Designing a Minibinder for a HEPN Domain Protein

The binder covers a patch of helices and loops on a HEPN domain-containing protein from Rhodobacterales. The patch is largely nonpolar, with histidines and acidic residues around it. All structures and binding effects here are model predictions, not experimental findings.

Target sequence: MFDIPMGSTALHHFVARHSKALQNAALLLGGLPWFRRVQATIERLQYGASIGCVRSSDFQALHELLTLHHVHDAQRPEAAYFARLDPAAPYVEDICLLADELQEAINATEFSIRNSGTGRRGEAKDG

Starting 82-residue binder: MKKFIKGMSKEEKEEYRKELEEVRKELAEIEEIFKKMRESEISAPERRKFEFLKNLLEFYIQKGSSKEIKEKVLEALKELVQ

Modelled complex:
């Protein structure tokens, strides 16, 4: 049994509320490659019953997409899709709200994981 | 763009001056937006949207995108700091 709570993390609830919106945002911002990557990320969270680990790095990478964090790195494939964005479109606000809610969910899940370890080694909790 | 004031036709000189004035207006608008942002108490959601649009503007400048799309981003930024 893993120490991490399964099926009850803030990321599980966030994904349950927003999976379609996340996939739509990923398609808009990064095309089919990001769409497939987000689908796989959601599936690992929802159907990885043999492991209780939440891979927060997958969700941190998604947050970086949603905030255009790597906009200056022309080698990233998502750069090709930013040219099509309409800065006045309603989806800009929707993406920003998704990004904020995702950050909150990541933070809450990481806090929950640290606390579930009970401090036995202290490695994850002091980080 | 080189400064070719000598040797230009009257039409070319007038077009050059209009382009310079447009650039000056755009720079003044950008500076005013950033001044308002620095002076404003903007909520966290508005700050997120501002940073998203700022990143998008920087991308369009880096790519050499059309004036039209850069103006769209500038207008969206102006709405945030009004």
């Amino acid at each position: 049994m893993f120490d991490i709570p399964m099926g009850s993390t803030a990321l599980h609830h966030f994904v349950a509320r927003h999976s379609k919106a996340l996939q739509n945002a990923a398609l808009l911002l990064g095309g089919l490659p990001w769409f497939r990557r987000v689908q796989a990320t959601i599936e690992r969270l929802q159907y990885g019953a043999s492991i209780g680990c939440v891979r927060s790095s997958d969700f941190q990478a998604l947050h970086e997409l949603l905030t255009l964090h790597h906009v200056h790195d022309a080698q990233r494939p998502e750069a090709a899709y930013f040219a099509r964005l309409d800065p006045a479109a309603p989806y800009v606000e929707d993406i920003c709200l998704l990004a904020d809610e995702l950050q909150e969910a990541i933070n809450a899940t990481e806090f929950s994981i640290r606390n579930s370890g009970t401090g036995r080694r202290g490695e994850a909790k002091d980080g | 763009m080189k400064k070719f004031i000598k040797g230009m036709s009257k039409e070319e000189k007038e077009e050059y001056r209009k382009e310079l004035e447009e650039v000056r207006k755009e720079l003044a608008e950008i500076e005013e937006i950033f001044k308002k942002m620095r002076e404003s108490e903007i909520s966290a959601p508005e700050r997120r949207k501002f940073e998203f649009l700022k990143n998008l503007l920087e991308f369009y400048i880096q790519k050499g995108s059309s004036k039209e799309i850069k103006e769209k981003v500038l207008e969206a930024l102006k709405e945030l700091v009004q």

The binder makes contact mainly through helix 2, with help from helix 3. Every replacement is in the binder, and each mutant is built from and compared with the incumbent, the best design so far.

1. Problem: Is any binding penalty predicted from L56Y, E58N and Y60M? Solution: Yes, and the incumbent stays. Originally, Leu56 packs against target Leu68 and Leu85, Glu58 hydrogen-bonds to target His72, and Tyr60 bonds to the backbone of target Phe82 and Leu85. The mutant has no reliable placement, but tyrosine may crowd position 56, and methionine lacks Tyr60's hydroxyl.

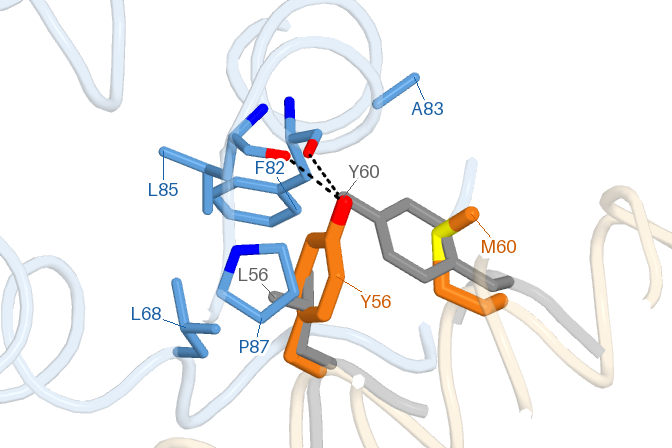
L56Y and Y60M near target Leu68, Phe82 and Leu85, with old side chains gray, new ones orange and target residues blue. In every panel, a dashed line is a polar contact in that particular model; some don't hold up in repeat predictions, and the text doesn't count them.

2. Problem: Following R48L, E58A and F59L, how does predicted binding compare with the incumbent's? Solution: It is worse. The replacements remove Arg48's salt bridge to target Asp100, Glu58's hydrogen-bonding group, and the Phe59 ring that lies against target Val71, Ala79, Phe82 and Ala83. The mutant's position is uncertain, and no single loss can be blamed.

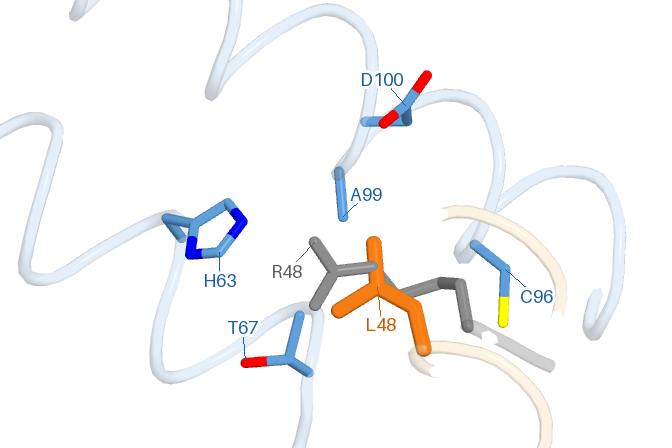
R48L beside target Thr67, Cys96 and Asp100.

3. Problem: Is the predicted effect of N55K, Y60I and V73A beneficial, detrimental or neutral? Solution: About neutral, so the incumbent stands. Lys55 keeps asparagine's hydrogen bond to the target's Thr67 backbone, and Ala73 still meets target Pro87. Ile60 loses tyrosine's backbone bonds and only grazes Pro87, suggesting those bonds are dispensable in this combination.

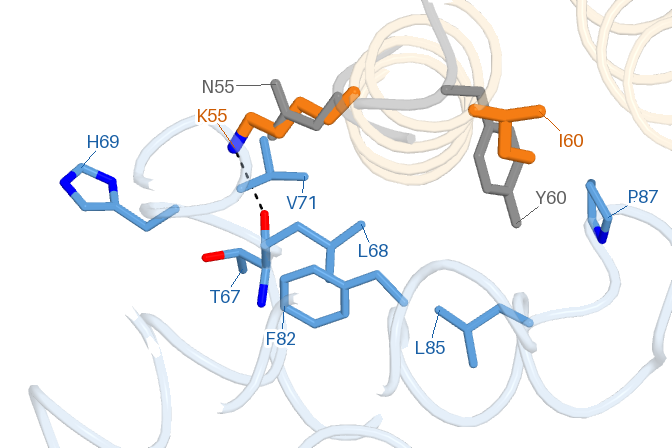
N55K and Y60I near target Thr67, Leu68, Leu85 and Pro87.

4. Problem: Is predicted binding diminished with L56V, F59M and K72R? Solution: Yes, diminished. The model cannot place this mutant with confidence. Shorter valine may fall short of the target's leucines, and flexible methionine may replace Phe59's flat ring poorly. Arginine retains the charge that pairs Lys72 with target Asp86.

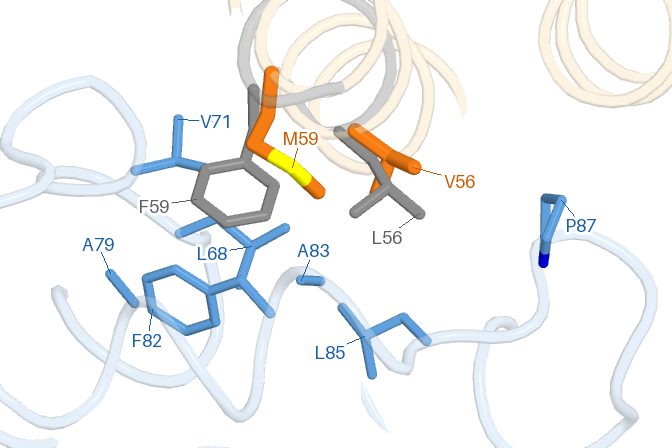
F59M and L56V among target Leu68, Val71, Phe82 and Leu85.

5. Problem: Does the model assign a binding penalty to L53P, N55F and F59I? Solution: Yes, a large one, with no dependable binding geometry. Leu53 normally touches target Pro87, and proline there probably disrupts helix 2. Phe55 cannot make the side-chain hydrogen bond to target Thr67, while Ile59 offers less nonpolar surface than phenylalanine.

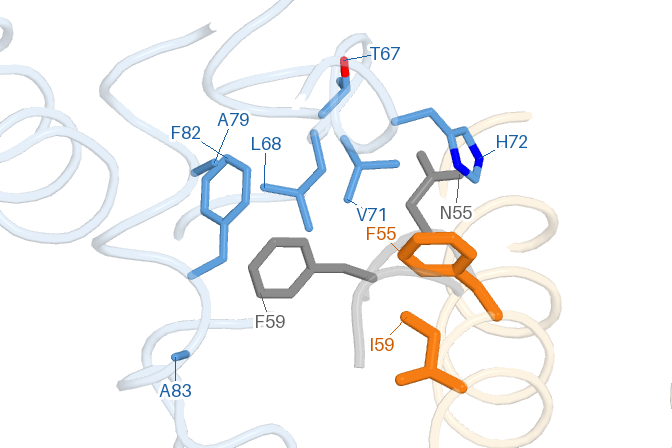
F59I and N55F, overlaid on the earlier design's pose, near target Thr67, Val71 and Phe82.

6. Problem: With R48Q, F52D and F59I, how is the binder expected to compare with the incumbent? Solution: It is predicted to bind far worse. Phe52 ordinarily covers target Thr67, Leu68, Val92 and Cys96, a mostly nonpolar site where burying aspartate should be costly. Arg48's charge and Phe59's ring also go. With no settled pose, their shares remain unknown.

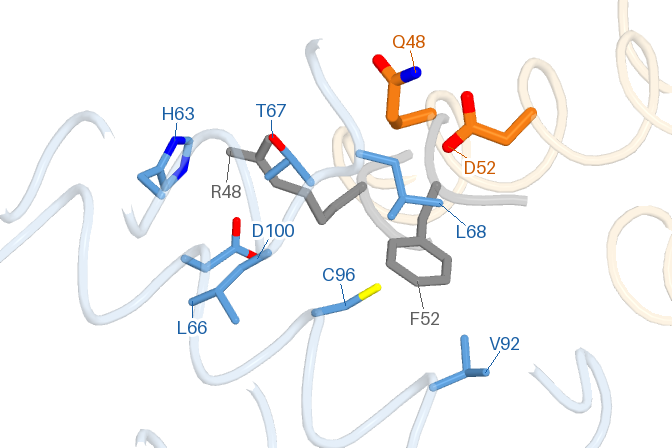
F52D and R48Q, overlaid on the earlier design's pose, near target Leu68, Val92, Cys96 and Asp100.

7. Problem: Which label fits the predicted effect of N55K, S65L and A76K: beneficial, detrimental or neutral? Solution: Beneficial, and this mutant becomes the incumbent. Lys55 preserves the bond to target Thr67. Leu65 reaches target Ala83, which Tyr60 now leaves, whereas serine had no steady contact. Lys76 packs against target Ala88, whereas alanine only brushed target Pro87. The longer side chains plausibly help by widening the interface.

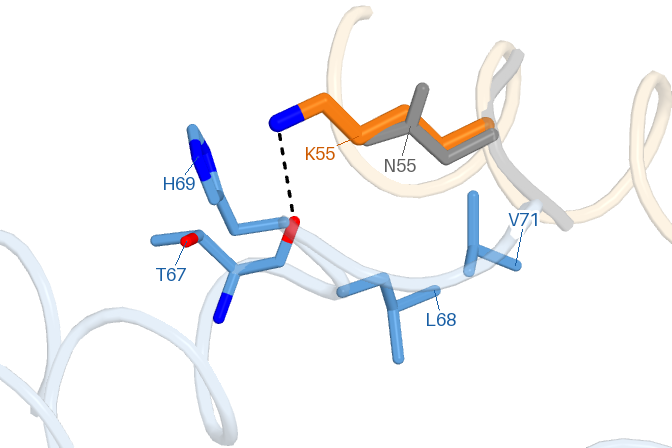
N55K beside target Thr67, Leu68 and Val71.

8. Problem: Do M1E, F4P and I42L diminish predicted binding? Solution: No, they enhance it, and all are carried forward. These loop positions make no lasting contact with the target before or after, so contacts do not explain the gain.

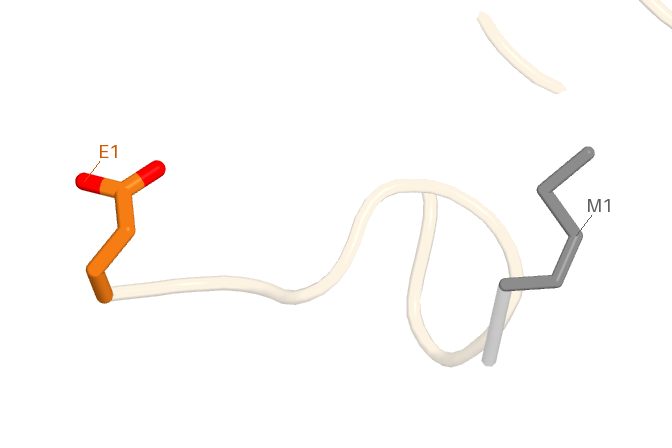
M1E, with the old binder overlaid on the new pose and no target residue close enough to draw.

9. Problem: Is any binding penalty expected from K2P, E58Q and V73A? Solution: None to speak of, and no bonus, so the incumbent remains. Position 2 stays off the target, and Ala73 still touches target Pro87, now joined by Tyr60. Gln58 gives up the hydrogen bond to target His72, which therefore seems to matter little.

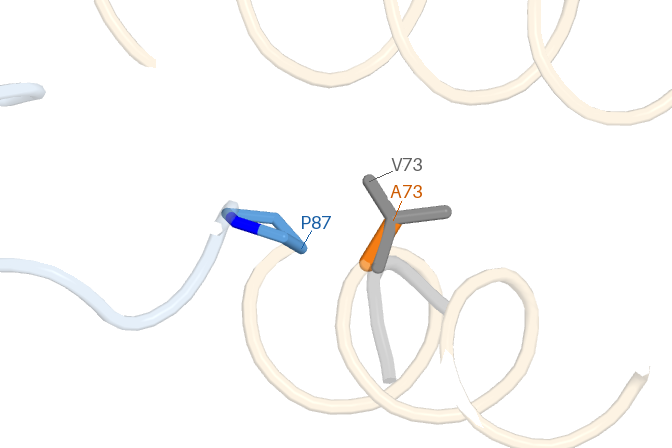
V73A beside target Pro87.

10. Problem: After K55S, L56V and Y60K, how does modelled binding compare with the incumbent's? Solution: It is far worse, and no trustworthy pose emerges. Serine may be too short to reach the target's Thr67 backbone. Valine again shortens Leu56, which contacts target Leu68, Leu85 and Pro87, and Lys60 brings charge beside this nonpolar patch.

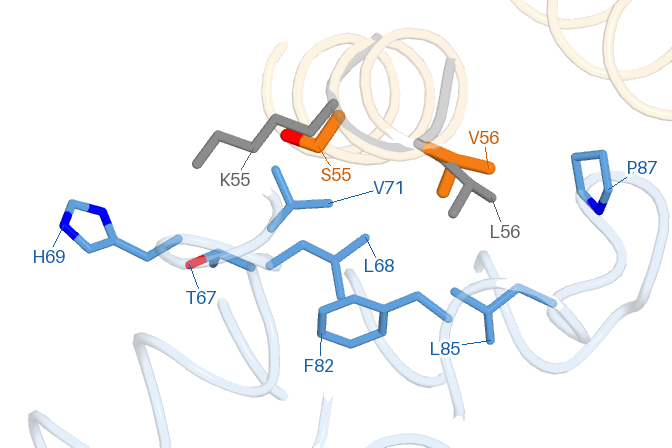
L56V and K55S near target Thr67, Leu68, Leu85 and Pro87.

11. Problem: Would the model call P45H, I69L and V73A beneficial, detrimental or neutral? Solution: Beneficial, making this the new incumbent. Pro45 had no steady contact, but His45 hydrogen-bonds to target Glu93 and packs against target Cys96 and Leu97. Leu69 holds target Pro87 more loosely than isoleucine did, while Ala73 keeps that contact. His45 is a plausible contributor, though it is not tested alone.

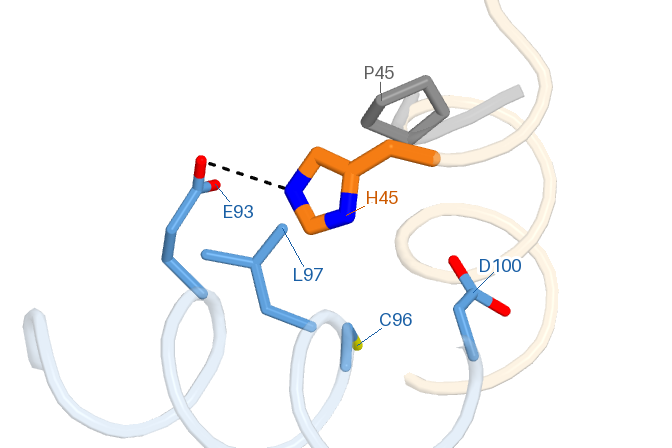
P45H beside target Glu93, Cys96 and Leu97.

12. Problem: Is computed binding diminished in the K55E, Q62K and K72R mutant? Solution: Yes, diminished. Glu55 bonds to target His72 instead of the target's Thr67 backbone, whose carbonyl oxygen would need a hydrogen-bond donor. Lys62 loses glutamine's bond to the His72 backbone. Arg72 keeps the salt bridge to target Asp86, so the lost backbone bonds are the likelier causes.

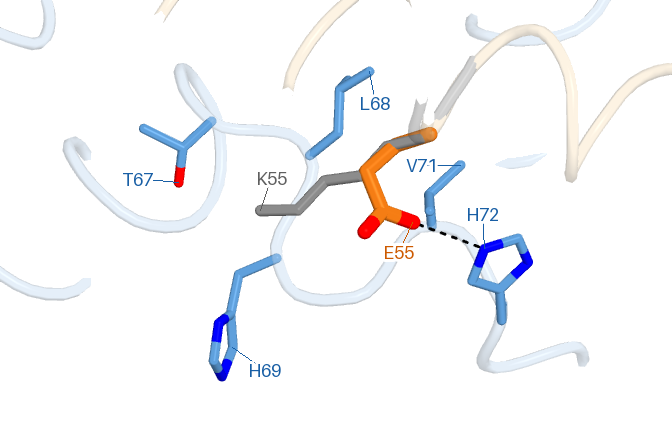
K55E near target Thr67, Val71 and His72.

13. Problem: Any predicted binding penalty from R48G, K49H and A73K? Solution: Yes, a severe one, and the binding arrangement becomes unclear. In the incumbent, Arg48 and Lys49 pair with target Asp100 and Glu93, and both touch target Cys96. Glycine removes a whole side chain and may loosen the helix, histidine is mostly uncharged, and Lys73 may crowd target Pro87.

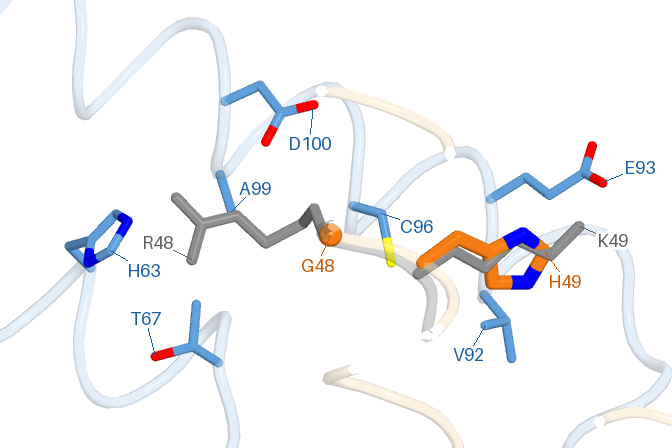
R48G and K49H near target Glu93, Cys96 and Asp100.

14. Problem: Following R48N, F52T and Y60S, how does predicted binding compare with the incumbent's? Solution: It is worse. Asn48 trades the salt bridge for hydrogen bonds to target Asp100 and Cys96. Thr52 keeps target Leu68 and Cys96 but loses target Val92 and Ile95, and Ser60 loses steady contact altogether. Removing two aromatic rings probably leaves the nonpolar surface underfilled.

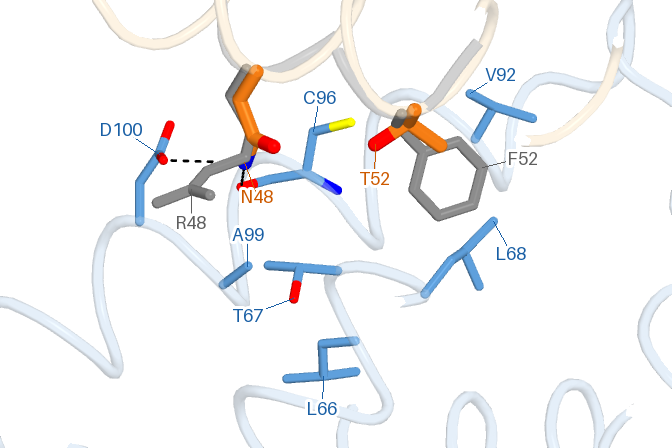
R48N and F52T near target Leu68, Val92, Cys96 and Asp100.

15. Problem: Are L20A, Q62A and K76E predicted to be beneficial, detrimental or neutral? Solution: Roughly neutral, and none is kept. Position 20 lies away from the interface. Ala62 drops the bond to the target's His72 backbone, pointing to position 55 as the likelier liability in mutant 12. Glu76 still packs against target Ala88, so charge there appears unimportant.

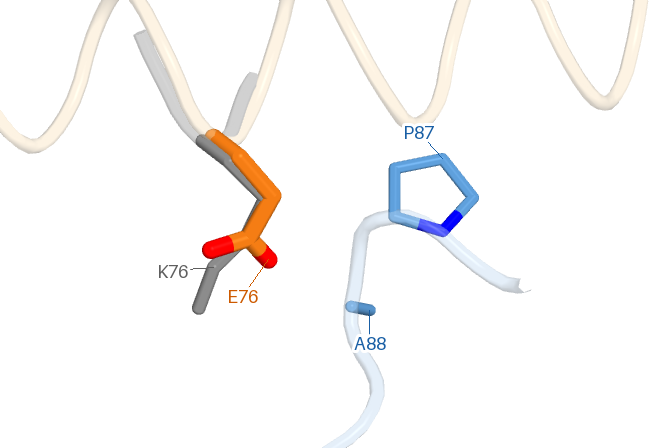
K76E beside target Pro87 and Ala88.

16. Problem: Is binding expected to diminish with H45Q, R48I and L65Q? Solution: No, it is about unchanged, and the incumbent stays. Gln45 touches only target Leu97, and Ile48 packs against target Cys96 and Asp100 without a salt bridge. Gln65 bonds to the target's Ala83 backbone, and Phe52 gains contact with target Thr67. These gains may offset the losses, so neither His45 nor Arg48 looks essential.

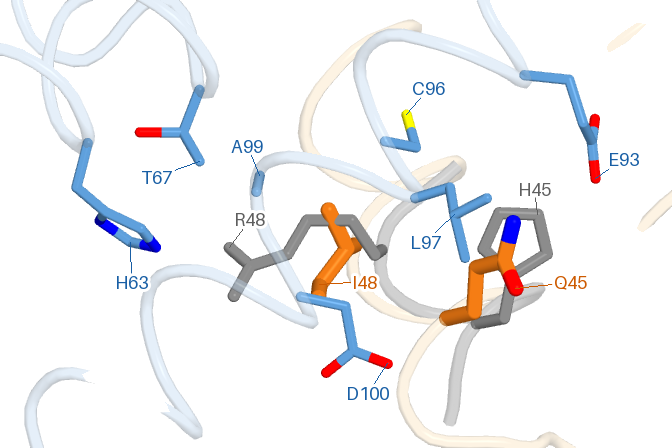
R48I and H45Q near target Glu93, Cys96, Leu97 and Asp100.

The best design is mutant 11, predicted to bind far better than the start, with a confidently modelled interface. It carries M1E, F4P, I42L, P45H, N55K, S65L, I69L, V73A and A76K.

Final sequence: EKKPIKGMSKEEKEEYRKELEEVRKELAEIEEIFKKMRESELSAHERRKFEFLKKLLEFYIQKGLSKELKEKALEKLKELVQ

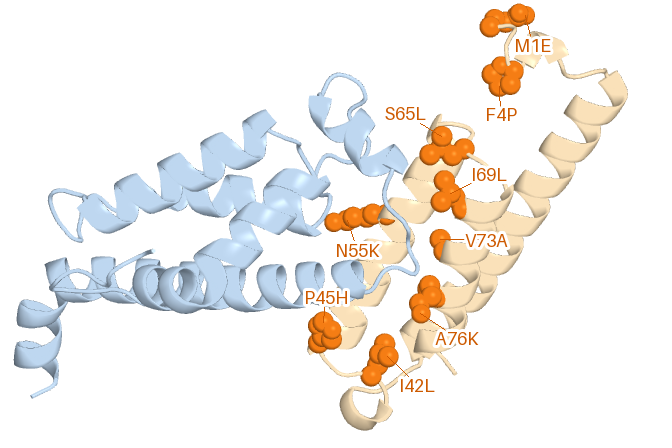
The final complex, with the target pale blue, the binder pale orange and side chains that differ from the start as orange spheres.

The predictions favor a nonpolar core on binder helix 2: Phe52 over target Leu68, Val92 and Cys96, Leu56 against target Leu68 and Leu85, and Phe59 over target Val71, Ala79, Phe82 and Ala83. Every mutant altering these fares worse, although always alongside other replacements.

Around that core, the model favors a donor at binder position 55 that reaches the target's Thr67 backbone, and positive charges at 49 and 72 facing target Glu93 and Asp86. Binder position 48 accepts arginine or isoleucine against target Cys96 and Asp100, and side chains that reach the target from 45, 65 and 76 accompany gains. Positions 58, 62 and 76 tolerate some substitution. The predictions argue against shrinking or charging the core, placing glutamate at 55, or putting proline or glycine in the middle of the binding helix.